The starting design was a 94-residue minibinder set against a MarR family transcriptional regulator from Chloroflexota.

Target sequence: MKEELIEKVIKSRRHMNRFIREGSVESWINLNLTIPQMKCLSYISQHGKTNLSGLAAGINVTPANVTGIVDRLVAQGFVTRNPDSADRRVIWLGVTEIGESTLSNLREGRSGKMRELLECLSDNELSIVSQSFDILAGAVNKLKESDDGND

Starting binder: SPPATEDDEDDVLNAVLDAQDKILFSGEENTPEDLDDYMADFLERRYGSPEAVEAYRRFARGEDVSGYVARRSPPAVAVGKLMKYAEALKKKFN

Co-folded model of the target and the binder:
Amino acid sequence: MKEELIEKVIKSRRHMNRFIREGSVESWINLNLTIPQMKCLSYISQHGKTNLSGLAAGINVTPANVTGIVDRLVAQGFVTRNPDSADRRVIWLGVTEIGESTLSNLREGRSGKMRELLECLSDNELSIVSQSFDILAGAVNKLKESDDGND
Amino acid sequence: SPPATEDDEDDVLNAVLDAQDKILFSGEENTPEDLDDYMADFLERRYGSPEAVEAYRRFARGEDVSGYVARRSPPAVAVGKLMKYAEALKKKFN
Repeated sequence: MKEELIEKVIKSRRHMNRFIREGSVESWINLNLTIPQMKCLSYISQHGKTNLSGLAAGINVTPANVTGIVDRLVAQGFVTRNPDSADRRVIWLGVTEIGESTLSNLREGRSGKMRELLECLSDNELSIVSQSFDILAGAVNKLKESDDGND
Repeated sequence: SPPATEDDEDDVLNAVLDAQDKILFSGEENTPEDLDDYMADFLERRYGSPEAVEAYRRFARGEDVSGYVARRSPPAVAVGKLMKYAEALKKKFN
């Protein structure tokens, strides 16, 4: 009985984890952005205030190549060009709300799929799942106490 | 050689996710060859199989490796799955 329950829990956790991992890989593959576009978007978001020169240096590509990538990102609605308030010849790059949401999904990968899974549950089901993880967290503490006491 | 398990499939998925993270969040330019290096490195670390590594390298060169994949040993199953993900990911390098 106890051994069968342990194996059932292990198998269920593996099934859930595979769904999360597969979904994370597929979300990345199905995204309508190339790797150079994703790297530009990520760099602009992280640095907050950068221009084409800073971007090109930061992701190690030529100015000509980065200009083409940025033009496509602007056309797709992911990036903006913003003149500096003091010197309008200076153009800063920014990430749109859609761009930030896209990056959030990429960064959250596994966490985003886990959230999607949990959102299918009722409040009662979420309470049960939360309690189950609390029990497991408690078991970690028991194992740590056993190790401390074995000598 | 023992048959492939669900652990082998999970390890492949983790290797692909790790490669995606390296490609996306590194500050360096990545090429399709870098992806192939990540996959070959995984096969070496996980299985220690020069034959599996060579099979993946032959695939990366455009050669047919279906004979190796048909063996269904753990490294052969891993190579087969990596080939499918690598084909899909390489389309992103345009």

The binder's first helix supplied most of the interface. Its acidic Glu6, Asp7, Glu9 and Asp10 faced the target's Arg14, Arg18 and Arg21. Further along, binder Val16, Leu17, Gln20, Ile23 and Leu24 covered a largely nonpolar surface around target Val25, Trp28, Ile35 and Met38. The following loop reached target Lys39, while the fifth helix laid Tyr85, Ala88, Leu89, Lys92 and Phe93 against target Val25, Trp28, Ile29 and Ile35.

All structures and changes in binding described here were computed, and none was checked by experiment. Each round mutated the best design so far, called the reference.

## Round 1: Glu6 to Ser

Binder Glu6 lay against target Arg14 and Arg18 and formed salt bridges with both. With Ser in its place, predicted binding was essentially unchanged. Serine kept only a backbone hydrogen bond to Arg18, suggesting that the neighbouring acids were enough to serve this basic patch. The starting design remained the reference.

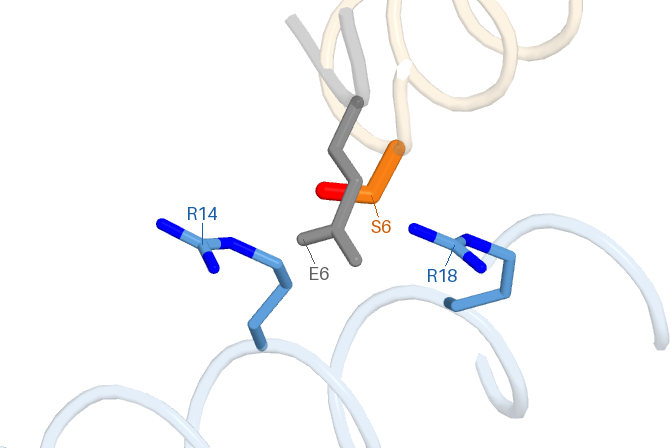
Glu6 to Ser, with the old side chain in gray, the new one in orange, and target Arg14 and Arg18 in blue. Dashes in these pictures mark polar contacts in a single prediction; the text goes by what most predictions agree on, which may be fewer bonds.

## Round 2: Glu29 to Phe

Glu29, in the binder's loop, only grazed target Lys39, Ile59 and Asn60. Binding was predicted to improve with Phe there. The ring itself merely brushed Lys39, but binder Ile23 gained contact with target Trp28 and Lys39, and binder Leu24 gained a backbone hydrogen bond to target Ser42. The benefit may have been indirect, through the seating of the first helix. This variant became the reference.

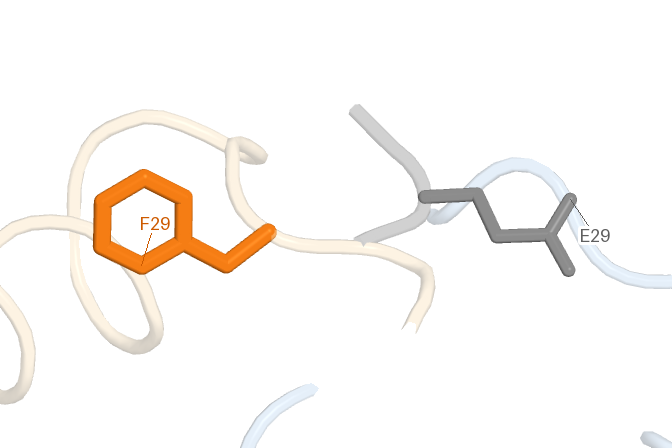
Glu29 to Phe, with the old binder laid onto the new pose and no target residue near enough to draw.

## Round 3: Phe29 to Leu

The binder's new Phe29 had just a glancing contact with target Lys39. Taking on Leu brought a predicted drop in binding. Leucine touched Lys39 just as lightly, but the backbone hydrogen bonds from binder Ile23 and Glu28 to that lysine disappeared. In this reference, the residue at 29 may have influenced how the nearby backbone lay. Phe29 stayed.

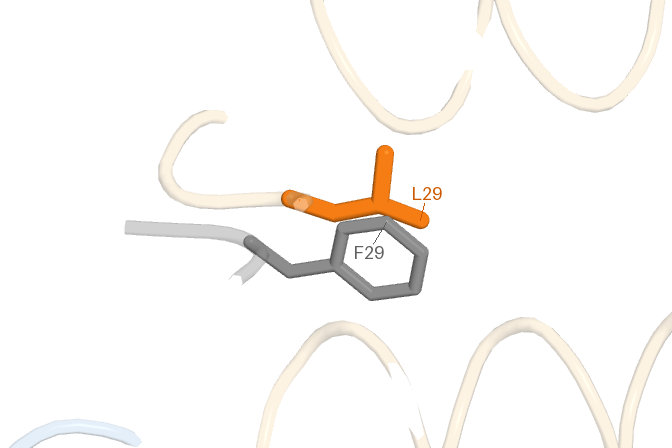
Phe29 to Leu, with no target residue close enough to be shown.

## Round 4: Phe25 to Ala

Phe25, near the end of the binder's first helix, rested against target Arg107. The Ala variant was modelled to bind better. Alanine had no steady target contact, and binder Ser26 gained a backbone hydrogen bond to target Lys39, although the fifth helix lost some packing against target Trp28 and Ile29. Removing the bulky ring perhaps let the end of the first helix settle more comfortably. Ala25 joined Phe29 in the reference.

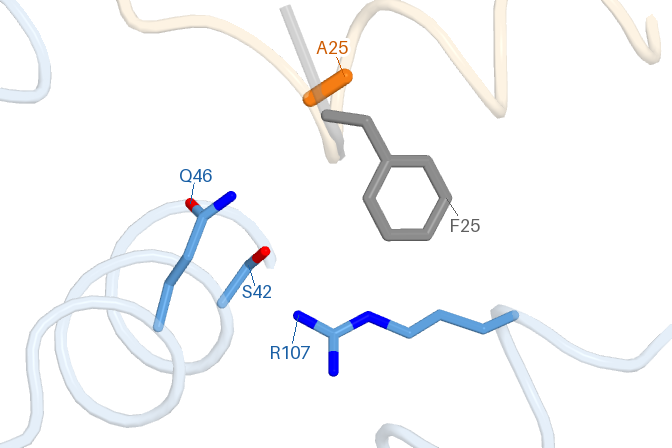
Phe25 to Ala, shown with target Ser42, Gln46 and Arg107.

## Round 5: Asn30 to Asp

In the reference, the binder's loop residue Asn30 hydrogen-bonded to the backbone of target Ile59. The computed change for Asp was a large decrease in binding. The binder adopted a different pose, with Asp30 in a salt bridge to target Arg14. Aspartate cannot donate a hydrogen bond as the amide does, and its charge may have favored the rival arrangement. The mutation was dropped.

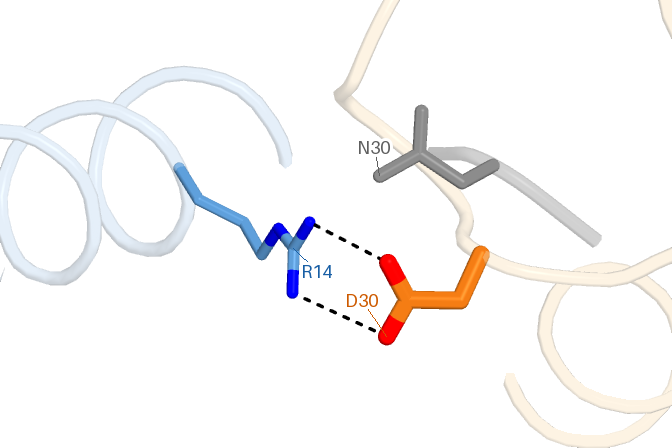
Asn30 to Asp beside target Arg14, with the old binder laid onto the new pose.

## Round 6: Asp7 to Gly

Binder Asp7, early in the first helix, formed a salt bridge with target Arg14. Predicted binding was preserved with Gly. Glycine lost the bridge and only skimmed target Arg18, while new contacts elsewhere included a salt bridge from binder Lys81 to target Glu22. These may have offset the loss, or the original bridge may have counted for little. The reference kept Asp7.

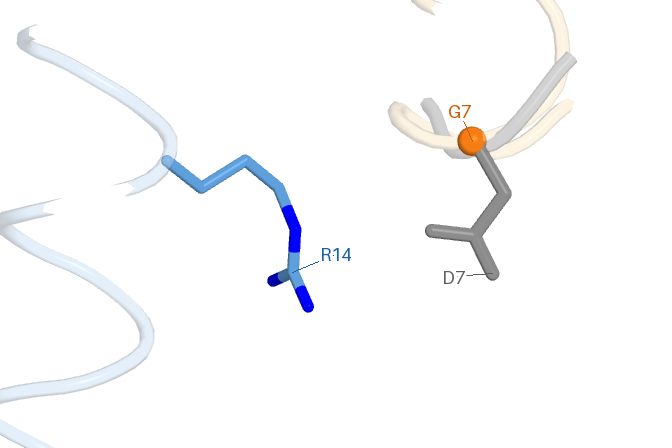
Asp7 to Gly, shown with target Arg14.

## Round 7: Leu24 to Phe

Leu24, on the binder's first helix, sat among target Trp28, Met38 and Ser42, with a backbone hydrogen bond to the serine. Putting Phe there led to a large loss of predicted binding. The ring touched the same residues, but that hydrogen bond went, as did contacts from binder Ile23, Ser26 and Glu28 to target Lys39. The larger, stiffer side chain probably pushed the helix end and loop out of position. Leu24 was retained.

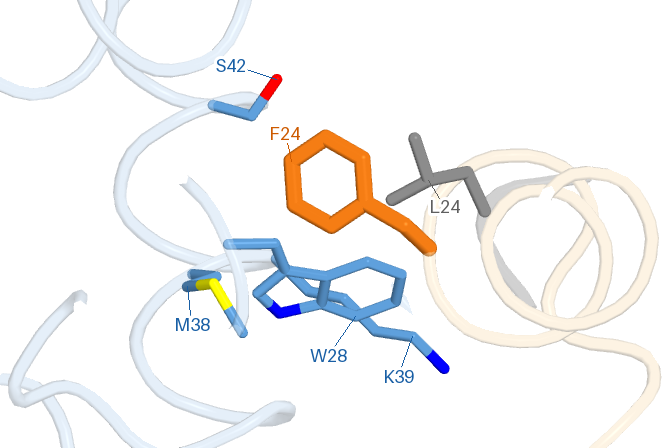
Leu24 to Phe among target Trp28, Met38, Lys39 and Ser42, with the old binder laid onto the new pose.

## Round 8: Lys92 to Arg

From the binder's fifth helix, Lys92 hydrogen-bonded to the backbone of target Ile29, Leu31 and Leu33 and lay against Ile29 and Ile35. The Arg variant was predicted to bind worse. Arginine kept most of these contacts but lost the bond to Leu33 and the packing against Ile29. Lysine's compact ammonium group seemed to fit this turn of target backbone better than a broad, flat guanidinium. Lys92 stayed.

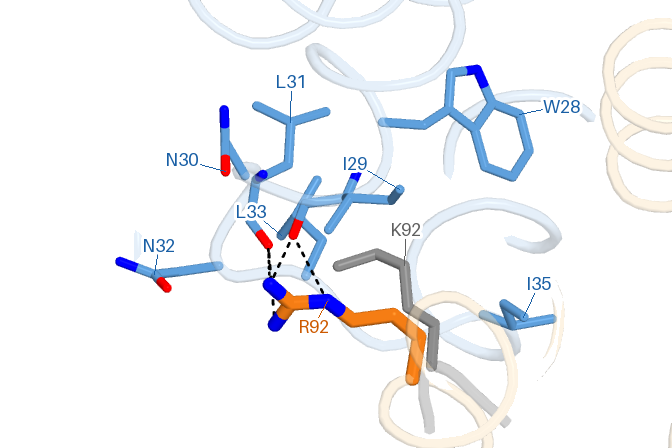
Lys92 to Arg, with target residues including Trp28, Ile29, Leu31, Leu33 and Ile35.

## Round 9: Asn14 to Gln

Binder Asn14, midway along the first helix, made a hydrogen bond to target Arg21. No clear change in binding was computed for Gln. The longer amide made the same bond, so the flexible arginine could apparently accommodate either length. The reference was unchanged.

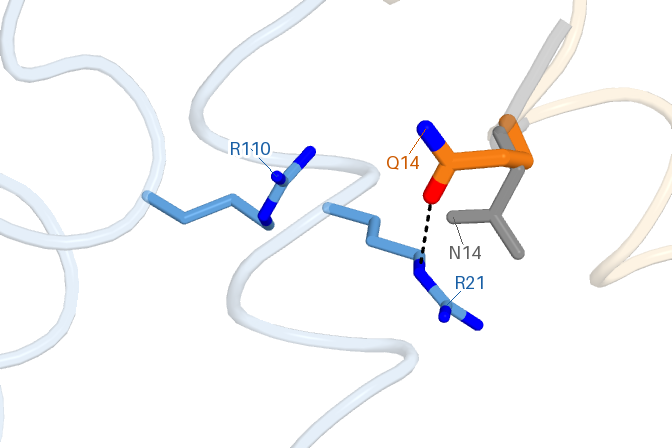
Asn14 to Gln, shown with target Arg21 and Arg110.

## Round 10: Gln20 to Arg

Gln20, on the binder's first helix, lay against target Trp28. With Arg, predicted binding was severely impaired. The variant could not be placed on the target with confidence, so its contacts offered no explanation. One possibility is that a long, charged side chain was hard to accommodate on this largely nonpolar surface. Gln20 was kept.

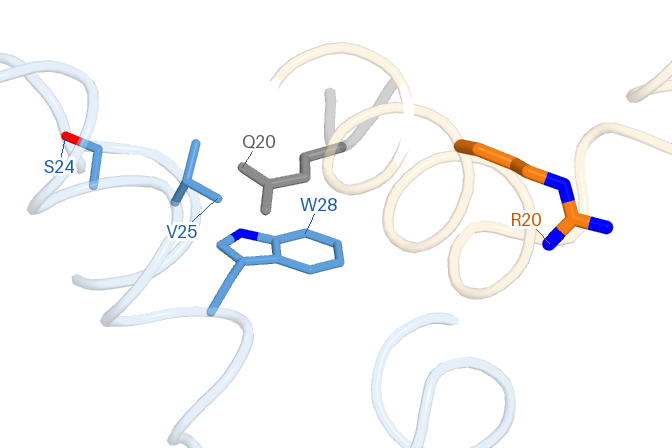
Gln20 to Arg near target Ser24, Val25 and Trp28, with the variant laid onto the earlier design's pose.

## Round 11: Tyr47 to Phe

Tyr47, in the binder's second helix, had no lasting contact with the target. Exchanging it for Phe left expected binding about the same. Phenylalanine also stayed off the interface, although binder Lys92 picked up contact with target Met38. The hydroxyl appeared to matter little for recognition, and the mutation was not carried forward.

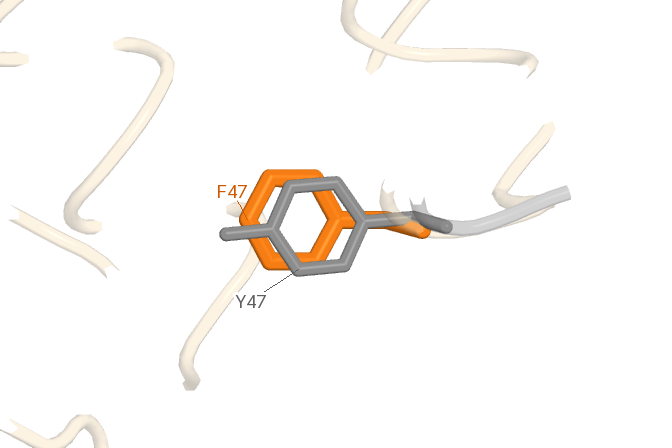
Tyr47 to Phe, with no target residue within drawing range.

## Round 12: Phe93 to Met

Binder Phe93, at the end of the fifth helix, leaned on target Ile35. The Met variant was modelled to bind less well. Methionine still met Ile35, but polar contacts shifted elsewhere: binder Ile23 and Ser26 lost backbone hydrogen bonds to target Lys39, while binder Asn30 gained a bond to it. The rigid ring may have been a firmer support than a flexible chain. Phe93 remained.

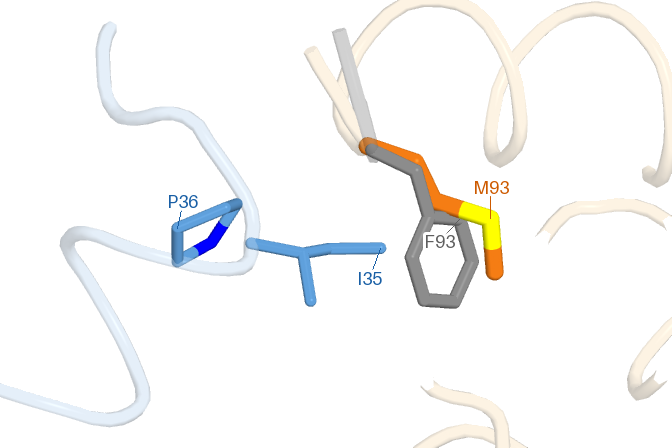
Phe93 to Met, shown with target Ile35 and Pro36.

## Round 13: Phe29 to Leu

This mutation came up again, now in a reference carrying Ala25, where binder Phe29 still only grazed target Lys39. The predicted change in binding was negligible. Leucine grazed Lys39 too, but unlike in round 3 no backbone bonds to it were lost, and binder Asn30 gained a hydrogen bond to it. Ala25 may have made the loop less dependent on the ring. The reference kept Phe29.

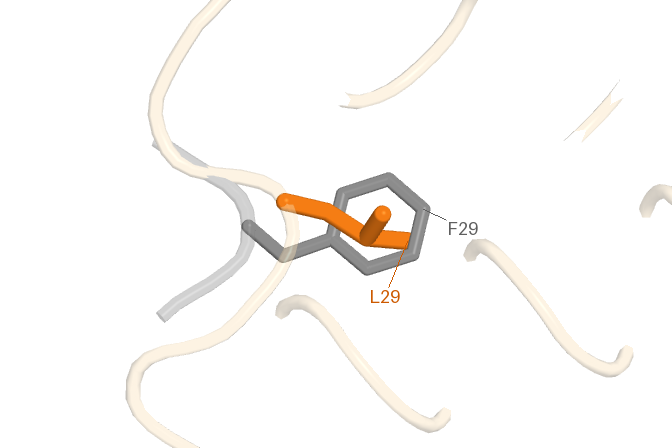
Phe29 to Leu in the Ala25 background, with no target residue near enough to draw.

## Round 14: Phe29 to Met

The same binder Phe29, with its faint touch on target Lys39, was next changed to Met. Binding was predicted to hold steady. Methionine made equally little contact, and target Lys39 traded a hydrogen bond with binder Ser26 for one with binder Asn30. In this background the position seemed to accept several nonpolar side chains. The reference stood.

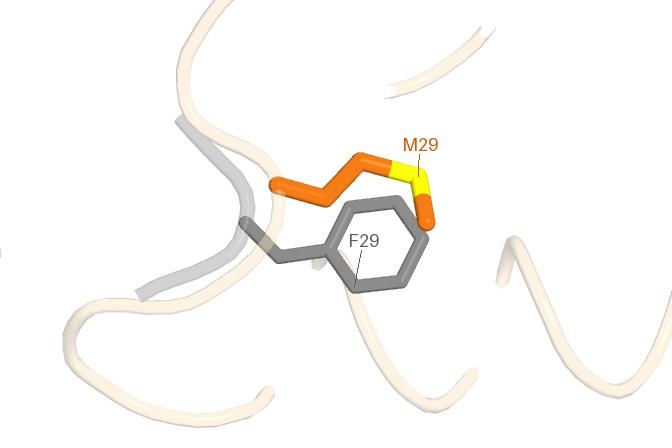
Phe29 to Met, with no target residue close enough to appear.

## Round 15: Glu6 to Gln

In this reference, binder Glu6 lay against target Arg14, formed a salt bridge with it, and made a backbone hydrogen bond to target Arg18. Switching to Gln made no appreciable difference to computed binding. The neutral amide only brushed Arg18. As with serine in round 1, the charge at this position appeared dispensable. Glu6 stayed in the reference.

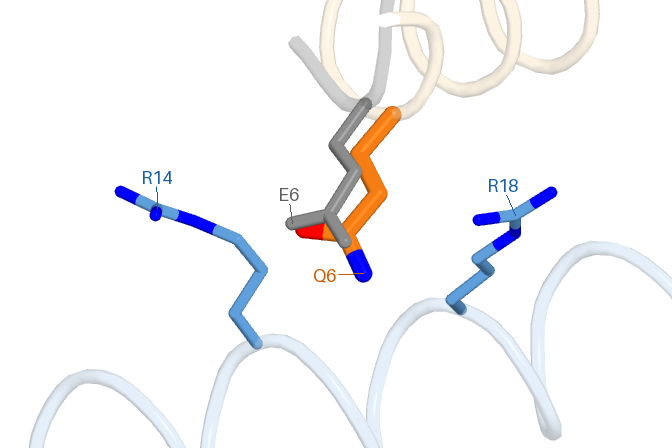
Glu6 to Gln, shown with target Arg14 and Arg18.

## Round 16: Leu13 to Ala

Leu13, on the binder's first helix, pressed against target Arg21 and Glu22. The Ala variant was predicted to bind better. Alanine still touched both, while binder Glu6 gained a salt bridge to target Arg18 and binder Asp7 came to rest against target Arg14. Some contacts with target Trp28 and Lys39 were lost, and binder Glu9 drew near the like-charged target Glu22. A small side chain plausibly let the helix sit closer to this charged surface, outweighing those costs. Ala13 entered the reference.

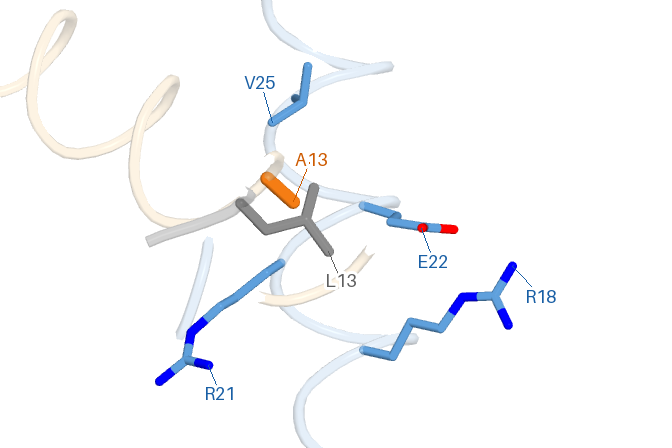
Leu13 to Ala, shown with target Arg18, Arg21, Glu22 and Val25.

## Round 17: Ala25 to Asn

Binder Ala25 now made slight contact with target Gln46. The computed change for Asn was a steep fall in binding. Asparagine touched Gln46 just as lightly, while far along the helix binder Asp7 lost packing against target Arg14, and binder Asp10 against target Asn17 and Arg18. The local contacts did not explain the size of the effect. Since both Phe and Asn fared worse than Ala, a small, helix-favoring residue may suit this site. Ala25 was kept.

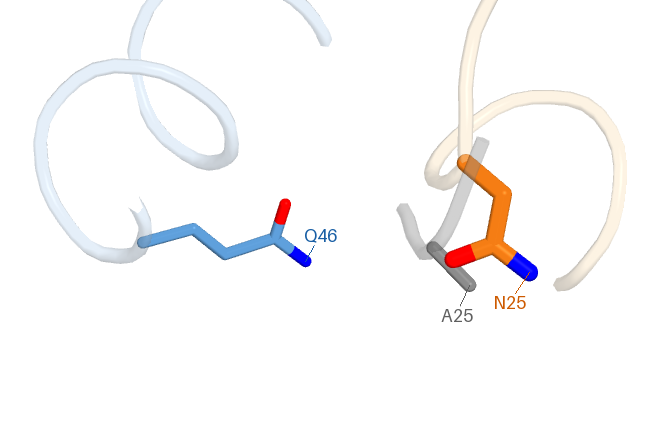
Ala25 to Asn, shown with target Gln46.

## The resulting design

The best design was the reference from round 16, carrying Glu29 to Phe, Phe25 to Ala and Leu13 to Ala. It was predicted to bind far better than the starting design, and its interface was modelled with confidence.

Final binder: SPPATEDDEDDVANAVLDAQDKILASGEFNTPEDLDDYMADFLERRYGSPEAVEAYRRFARGEDVSGYVARRSPPAVAVGKLMKYAEALKKKFN

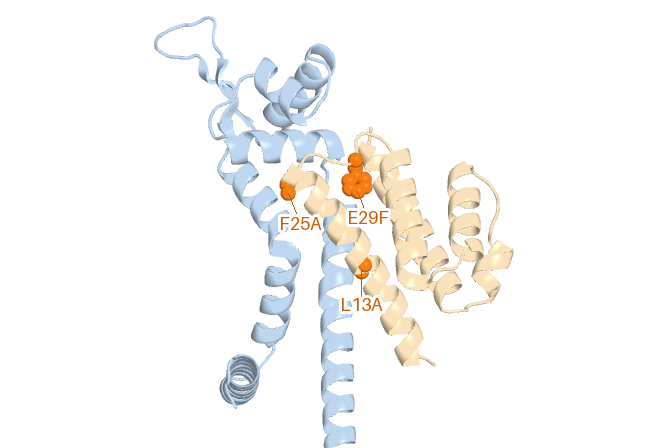
The whole final complex, with the target in pale blue, the binder in pale orange, and the side chains that differ from the start as orange spheres.

## What the target wants from a binder

The predictions favored a closely fitted core over target Val25, Trp28, Ile29, Ile35 and Met38. On the binder, that meant neutral Gln over Arg at 20, Leu over the bulkier Phe at 24, aromatic Phe over Met at 93, and Lys over Arg at 92 for bonding to the target's backbone. Binder Val16, Leu17, Ile23, Tyr85, Ala88 and Leu89 completed this surface but were never varied.

The target's arginines were met by binder acids at 6, 7, 9, 10 and 21, and by an amide at 14, where Asn and Gln served alike. The charge at either 6 or 7 could be removed singly at no evident predicted cost.

The modelled gains came from beside the core: small alanines at binder positions 13 and 25, and a nonpolar residue at 29, where Leu and Met matched Phe once Ala25 was present. The predictions argued against added bulk at 13, 24 or 25, a positive side chain at 20, and an acid in place of the hydrogen-bond donor Asn30.